# Mutating a minibinder against a bacterial putative nucleotidyltransferase

The binder covered a mixed surface on its target, a bacterial putative nucleotidyltransferase: strands bearing aspartates and aliphatic side chains, helices with exposed hydrophobic residues, and a positively charged loop.

Target sequence: MLKSREQILGLIEQNRDTLKKFGVRRLGLFGSSARGEATSNSDLDFVVDLAEKSFDAYMDLKAYLEDLFGCRVDLVLADTIKPRLRPIIQRETVYASGL

Starting 70-residue binder: SLKEKIEEFIKFVEERIDQAPIPGQQIKLIYDQLVKMKDSGNYDEEKFKKYKKEILDLLKKDKELVKEYQ

Backbone model:
């Protein structure tokens, strides 16, 4: 079932203790789901600030979120966004509370 | 052979990794795992298939983001 932006952010906030254990400092929704333009086939686009940027941390978090939401998740490391695109992505990003 | 497939894919990634403006670092994290597999000689076909899929998905998403934010 397609979830609204508010439902997506609410589910993240309900699971914030688990996300903190993955090393998540901030997790934001961007893209079509943040703009209210998502369809049932849309990926969820997240930007994340991770305490440790390792292969295991990235892949484990991505898999956790895909299981949590039941769909494909595109996970972007915040500090790797090219400077030209950073303001554009940040402008539409909505961050979950409590992290 | 699996070795040759892994080495060919590593070269494919090397040619493209600097052209991926958003997911480049995520691609590099996975690329480093492929290089470890190559250097160790411990080839794992299931891991290779998984890493290849992840890199190809990141390259596809990068093209979508570049197009959307042009």
């Amino acid at each position: 079932m397609l979830k609204s932006r508010e439902q997506i952010l609410g589910l993240i906030e309900q699971n914030r203790d688990t996300l903190k254990k993955f090393g998540v400092r901030r997790l934001g929704l961007f893209g079509s789901s943040a703009r209210g333009e998502a369809t049932s086939n849309s990926d969820l686009d997240f930007v994340v600030d991770l305490a440790e940027k390792s292969f295991d941390a990235y892949m484990d978090l991505k898999a956790y979120l895909e299981d949590l939401f039941g769909c494909r998740v595109d996970l972007v490391l915040a500090d790797t966004i090219k400077p030209r695109l950073r303001p554009i992505i940040q402008r539409e990003t909505v961050y979950a509370s409590g992290l | 052979s699996l070795k040759e497939k892994i080495e060919e894919f590593i070269k494919f990634v090397e040619e493209r990794i600097d052209q991926a403006p958003i997911p480049g670092q995520q691609i590099k994290l996975i690329y480093d795992q492929l290089v470890k597999m190559k250097d160790s000689g411990n080839y794992d076909e299931e891991k290779f298939k998984k890493y290849k899929k992840e890199i190809l998905d990141l390259l596809k998403k990068d093209k979508e983001l570049v197009k959307e934010y042009q």

The binder's second helix lay against target Phe55, Tyr58 and Leu77, while the loop before it met target Lys82 and Leu85. Its third helix ran past target Lys62, Asp74 and Asp45 to Arg35 and Glu92. All structures and outcomes described here were computed predictions about the interface, not measurements. Each round made one mutation in the template, meaning the best binder so far.

## Round 1: Leu58Phe

Binder Leu58, in the third helix, only grazed target Tyr58. Phenylalanine reduced predicted binding, and leucine stayed. The complex could not be modelled reliably, so crowding by the larger ring was only a possibility.

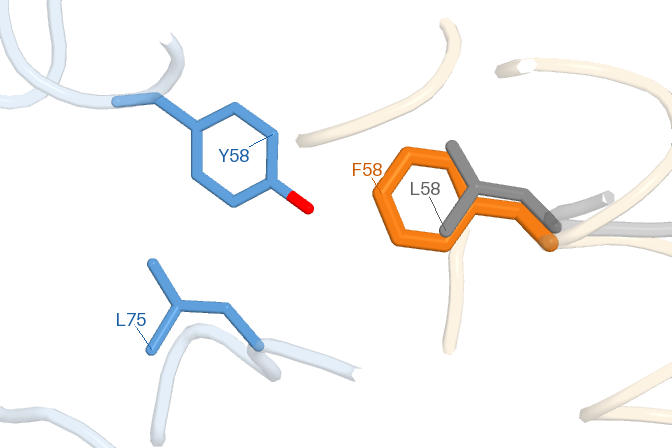
Leu58Phe near target Tyr58 and Leu75, with the old side chain gray, the new one orange and target residues blue. Only one of the repeated predictions is pictured each time, with dashes for its possible hydrogen bonds; the text goes by what most predictions agree on, which may be fewer bonds.

## Round 2: Leu29Gln

In the binder's second helix, Leu29 rested against target Ser54 and Phe55. Glutamine was predicted to be strongly deleterious and was dropped. No dependable binding arrangement emerged, but a polar amide probably made a poor partner for this aromatic patch.

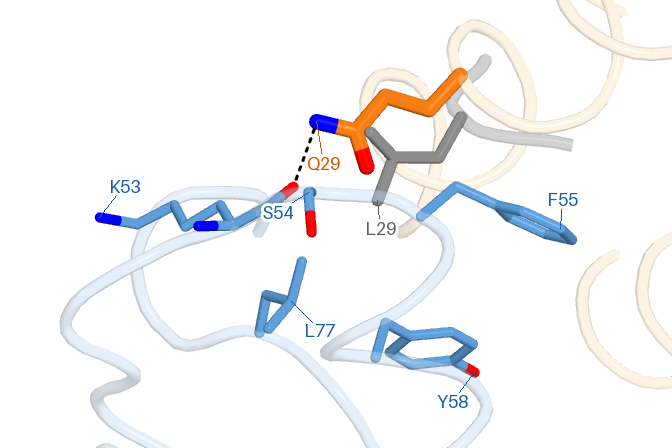
Leu29Gln beside target Ser54, Phe55 and Tyr58.

## Round 3: Leu65Tyr

Leu65, in the binder's third helix, made marginal contact with target Phe30. Predicted binding improved with tyrosine, which entered the template. It lay against target Phe30, Asp45 and Val76 and hydrogen-bonded to Asp45, apparently suiting a site that offered both nonpolar surface and a carboxylate. Binder Tyr69 also gained contacts with target Phe30 and the Gly31 backbone, and binder Lys61 paired with target Asp43, although binder Gln26 lost its hydrogen bond to target Thr80.

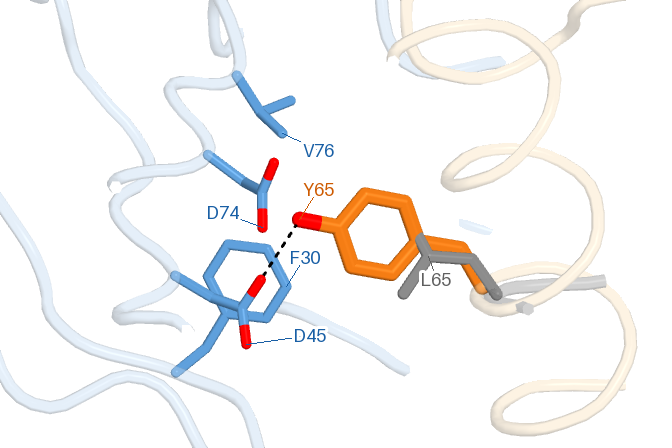
Leu65Tyr among target Phe30, Asp45, Asp74 and Val76.

## Round 4: Gln26Leu

Binder Gln26, in the second helix, touched target Tyr58 and Leu77 and hydrogen-bonded to the Leu75 backbone. With leucine, predicted binding was reduced, so the template kept glutamine. Leucine preserved that packing without the hydrogen bond, while binder Pro21 and Ile22 lost contact with target Leu85 and Val76, respectively. Its branched bulk may have fitted awkwardly and displaced the neighboring loop.

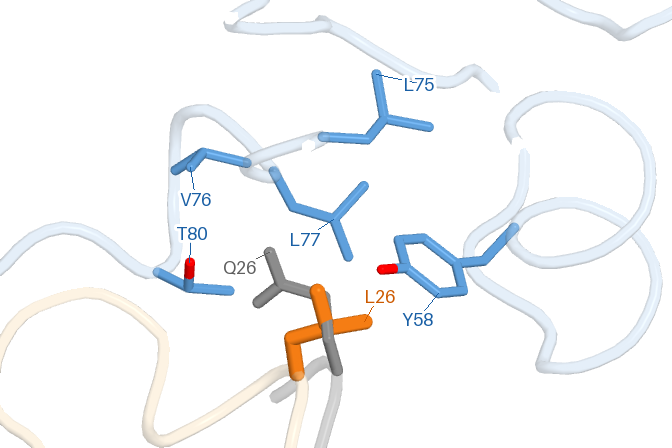
Gln26Leu with target Tyr58, Leu75 and Leu77.

## Round 5: Pro21Glu

Pro21, in the binder's loop, leaned against target Lys82 and Leu85. The change to glutamate was predicted to be beneficial and was carried forward. Glu21 still touched target Leu85, and added a salt bridge to Arg84 and a backbone-to-backbone hydrogen bond with Lys82. Binder Ala20 also bonded to target Lys82, and binder Ile22 reached target Ile89. The negative charge likely suited this basic loop, and removing proline's ring may have freed the backbone to pair with it.

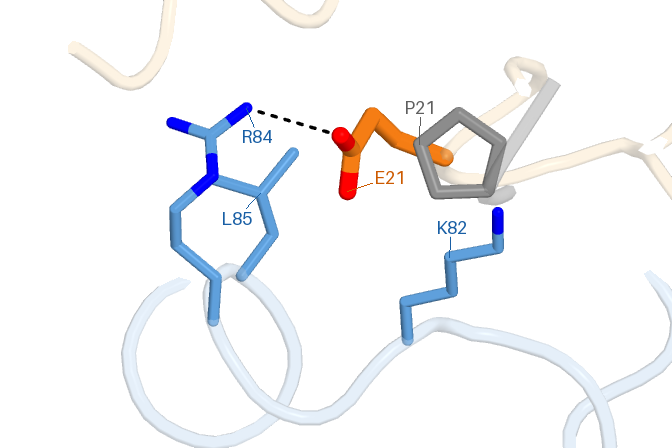
Pro21Glu alongside target Lys82, Arg84 and Leu85.

## Round 6: Asp57His

Binder Asp57, in the third helix, formed a salt bridge with target Arg72. Histidine improved predicted binding and joined the template. It stayed against target Arg72 and hydrogen-bonded to both Arg72 and Asp74. Binder Glu54 took up a salt bridge to that arginine while losing contact with target Met59. Able to donate and accept hydrogen bonds, histidine probably matched these adjacent opposite charges better than aspartate did.

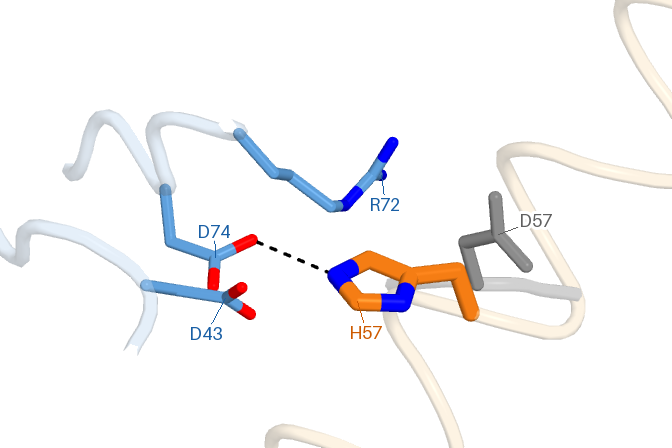
Asp57His near target Asp43, Arg72 and Asp74.

## Round 7: Tyr51Phe

Tyr51, in the binder's third helix, sat against target Phe55. Removing its hydroxyl reduced predicted binding, and tyrosine was retained. Phenylalanine touched the same residue, so the contacts did not explain the loss.

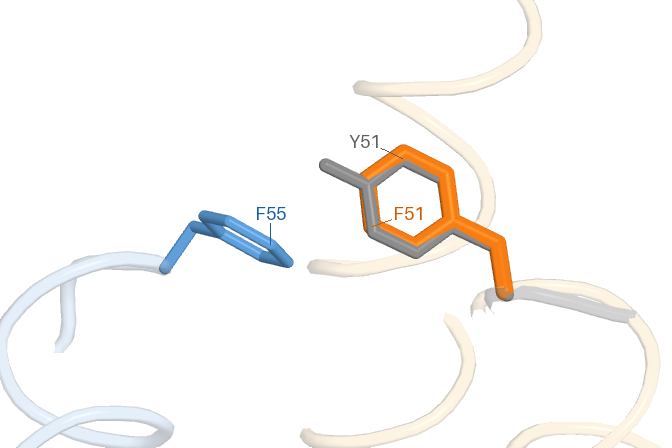
Tyr51Phe next to target Phe55.

## Round 8: Glu68Met

Near the end of the binder's third helix, Glu68 made a salt bridge to target Arg35. Methionine was predicted to be deleterious and was set aside. It only brushed the arginine, so losing the charge pair was the likely cost, even though binder Lys61 gained a salt bridge to target Asp43.

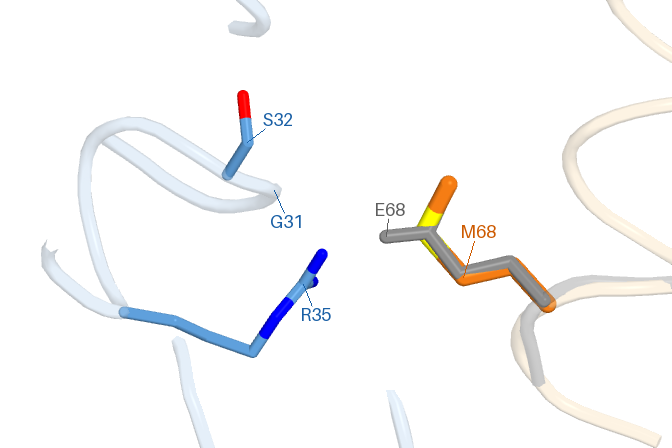
Glu68Met with target Gly31, Ser32 and Arg35.

## Round 9: Tyr69Lys

Binder Tyr69 nestled among target Phe30, Ile88, Ile89 and Glu92, with hydrogen bonds to Arg35, Glu92 and the Gly31 backbone. Predicted binding was greatly reduced by lysine, leaving the template as it was. Lys69 touched target Ile88 and formed a salt bridge with Glu92, but brought its positive charge close to Arg35. Binder Tyr65 also lost its hydrogen bond to target Asp45. The new charge pair apparently could not replace the ring's packing and the hydrogen bonds around it.

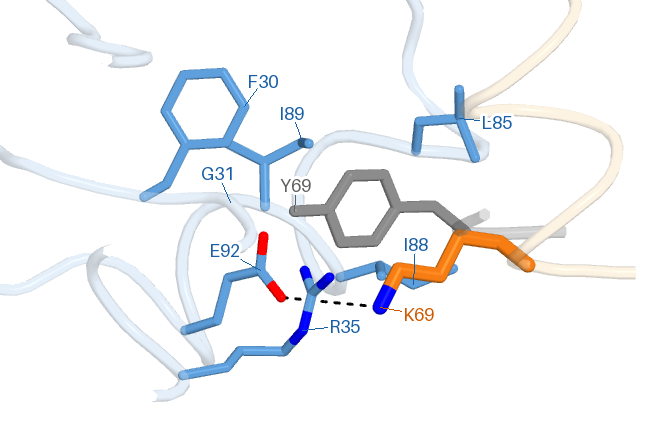
Tyr69Lys amid target Phe30, Arg35, Ile88, Ile89 and Glu92.

## Round 10: Leu29Lys

In this template, binder Leu29 contacted target Lys53, Ser54, Phe55 and Tyr58. Lysine sharply reduced predicted binding and was discarded. It merely skimmed target Lys53 and Thr80. Binder Gln33 also came away from target Phe55, and binder Glu54 shifted from target Lys62 toward Phe55 and Tyr58. Charged groups are costly to bury, which probably kept lysine off the patch that leucine had covered.

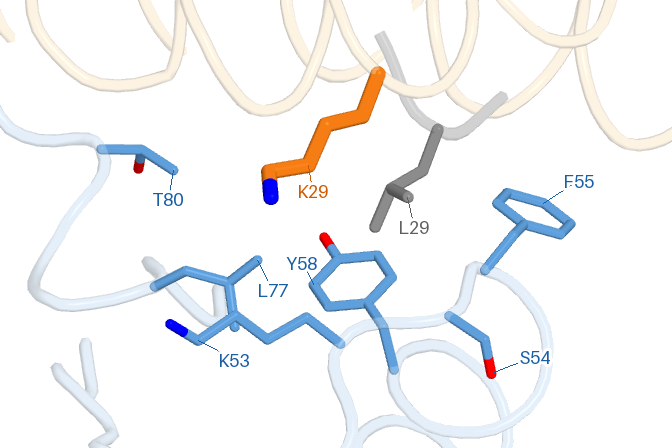
Leu29Lys near target Lys53, Phe55, Tyr58 and Thr80.

## Round 11: Tyr65Phe

Binder Tyr65 touched target Phe30, Asp45 and Val76 and hydrogen-bonded to Asp45. Phenylalanine was predicted to be highly deleterious, so tyrosine remained. The ring still met target Phe30 and Asp45, but the hydrogen bond and the Val76 contact were gone. Because only the hydroxyl differed, its bond to the aspartate was likely central to tyrosine's value here.

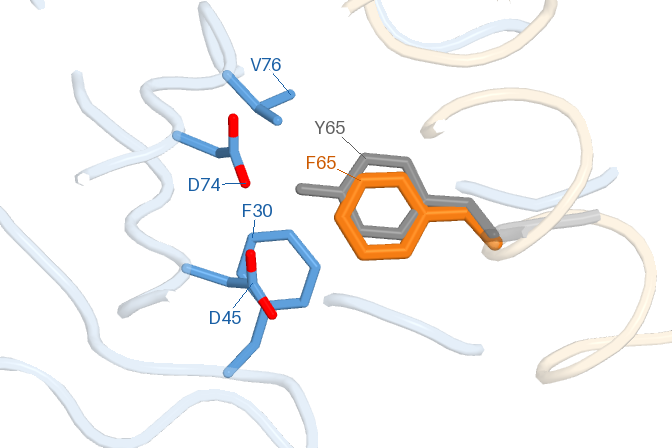
Tyr65Phe beside target Phe30, Asp45 and Val76.

## Round 12: Gln25Gly

Gln25, early in the binder's second helix, lay along target Leu77 and Thr80. Predicted binding was improved by glycine, and this variant became the template. The Gly25 backbone hydrogen-bonded to target Thr80, while binder Leu29 lost contact with target Lys53. Removing the side chain may have let the main chain approach the target more closely.

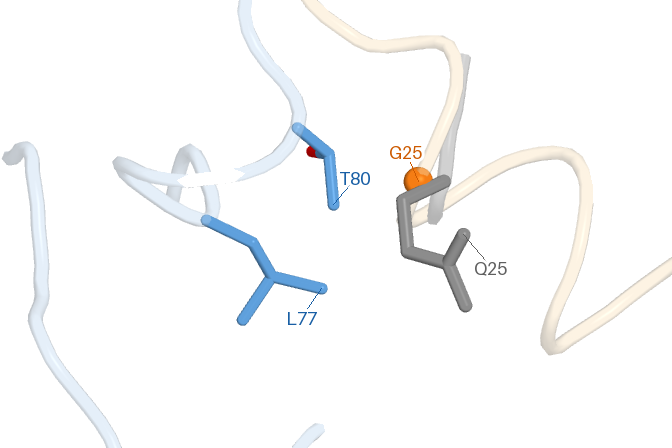
Gln25Gly with target Leu77 and Thr80.

## Round 13: Lys50Ala

Binder Lys50, in the third helix, scarcely reached target Met59. Alanine left predicted binding essentially unchanged and was not adopted. It had no consistent contact with the target, suggesting a peripheral position.

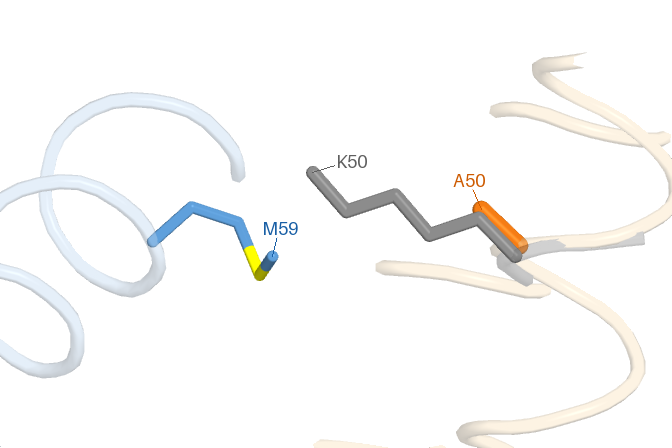
Lys50Ala near target Met59.

## Round 14: Ile22Val

From the binder's loop, Ile22 tucked against target Val76, Leu85 and Ile89. Valine was predicted to be neutral, and the template kept isoleucine. The shorter side chain gave up target Leu85 but still met Val76 and Ile89, which apparently provided enough hydrophobic contact.

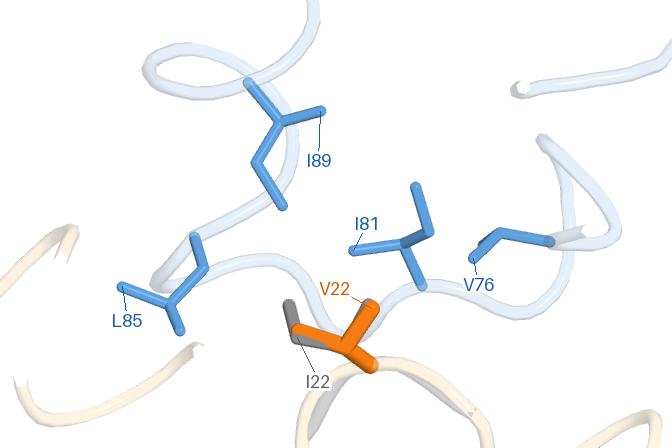
Ile22Val among target Val76, Ile81, Leu85 and Ile89.

## Round 15: Gln26Pro

Binder Gln26 now contacted target Tyr58, Val76 and Leu77 and hydrogen-bonded to the Leu75 and Leu77 backbones. Predicted binding was about the same with proline, which was not carried forward. Pro26 touched target Tyr58 and Leu77 without those bonds, and binder Tyr65 lost contact with target Val76. The bonds perhaps added little net benefit, and proline is often tolerated near the start of a helix.

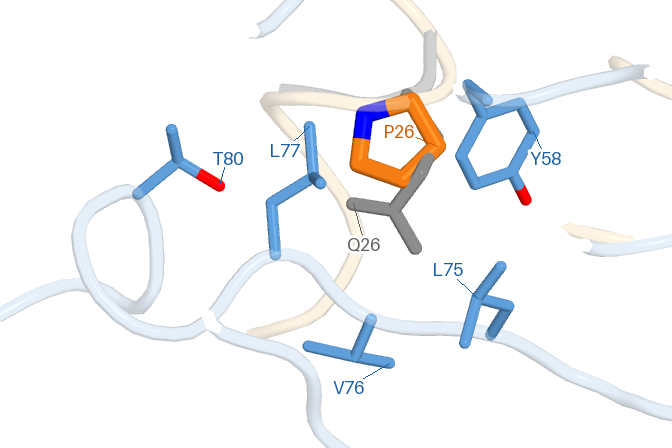
Gln26Pro alongside target Tyr58, Leu75, Val76 and Leu77.

## Round 16: Gln19Lys

Gln19, in the binder's first helix, had only glancing contact with target Lys82. The lysine mutation was predicted to be neutral, so the template stood. Contact remained faint, probably too slight for the added positive charge to matter.

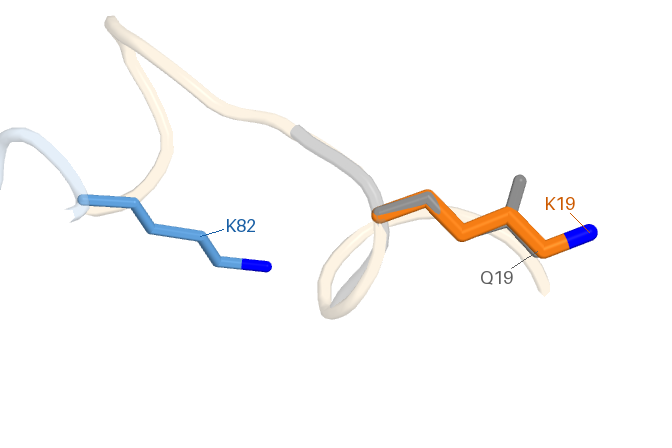
Gln19Lys near target Lys82.

## Round 17: Gln26Ala

Binder Gln26 still lay against target Tyr58 and the strand from Leu75 to Leu77. Trimming it to alanine left predicted binding roughly unchanged, and glutamine stayed. Ala26 touched only target Tyr58, while binder Glu54 gained packing against target Lys62. Since alanine and proline both did without glutamine's hydrogen bonds, leucine's penalty more likely arose from shape, although it was tested in an earlier template.

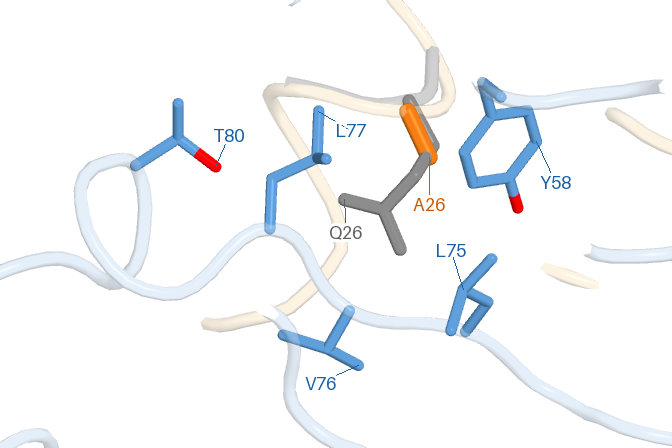
Gln26Ala with target Tyr58, Leu75 and Leu77.

## Round 18: Glu54Pro

Within the binder's third helix, Glu54 formed salt bridges with target Lys62 and Arg72. Proline reduced predicted binding and was rejected. It made no lasting target contact, and binder Leu29 parted from target Phe55. The lost charge pairs, distortion of the helix, or both could have been responsible.

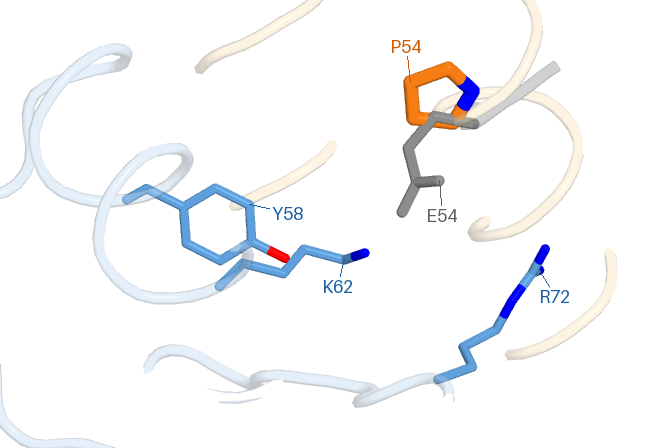
Glu54Pro beside target Tyr58, Lys62 and Arg72.

## Round 19: Val66Trp

Binder Val66, in the third helix, lightly brushed target Arg84 and Leu85. Tryptophan was predicted to be deleterious, and valine was kept. The large ring only grazed target Arg84, while binder Tyr65 and Tyr69 lost contact with target Val76 and Phe30, respectively. Its bulk seemingly unsettled the tyrosines without adding useful packing.

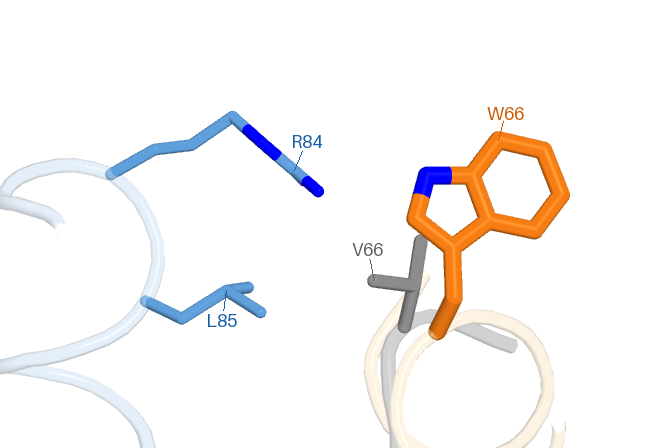
Val66Trp near target Arg84 and Leu85.

## Leu65Tyr, Pro21Glu, Asp57His and Gln25Gly together

The best design was the template established in round 12, carrying these four mutations. Its predicted binding was greatly improved over the starting binder, and its interface was modelled with confidence.

Final sequence: SLKEKIEEFIKFVEERIDQAEIPGGQIKLIYDQLVKMKDSGNYDEEKFKKYKKEILHLLKKDKEYVKEYQ

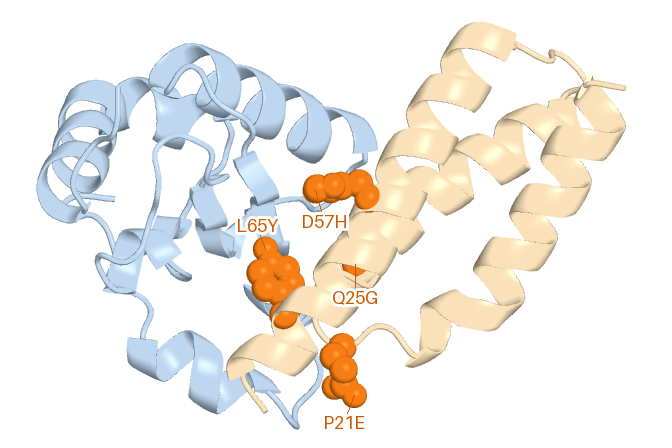
The whole final complex, with the target pale blue, the binder pale orange and side chains that differ from the start as orange spheres.

## What this target wants from a binder

The predictions favored tyrosines at binder positions 65 and 69, with both rings against target Phe30. The first hydrogen-bonded to target Asp45, and the second to Gly31, Arg35 and Glu92. They also favored hydrophobic leucine at binder position 29, over target Phe55 and Tyr58. The largest predicted losses came at these three positions. Binder position 51 preferred tyrosine to phenylalanine too, for unclear reasons.

Around those anchors, the models favored matching polar groups: binder Glu21 for target Arg84, binder Glu54 for target Lys62 and Arg72, binder Glu68 for target Arg35, and binder His57 between target Arg72 and Asp74. Binder Lys61 paired with target Asp45 and Asp74 but was never mutated. Glycine suited binder position 25, beside target Thr80. Elsewhere, the binder tolerated valine at 22, alanine or proline at 26, lysine at 19 and alanine at 50.

The predictions argued against polar or charged side chains at binder position 29, removing the hydroxyl at 65, and lysine at 69. They also disfavored leucine at 26, proline at 54, methionine at 68, and large aromatic rings at the lightly contacting positions 58 and 66.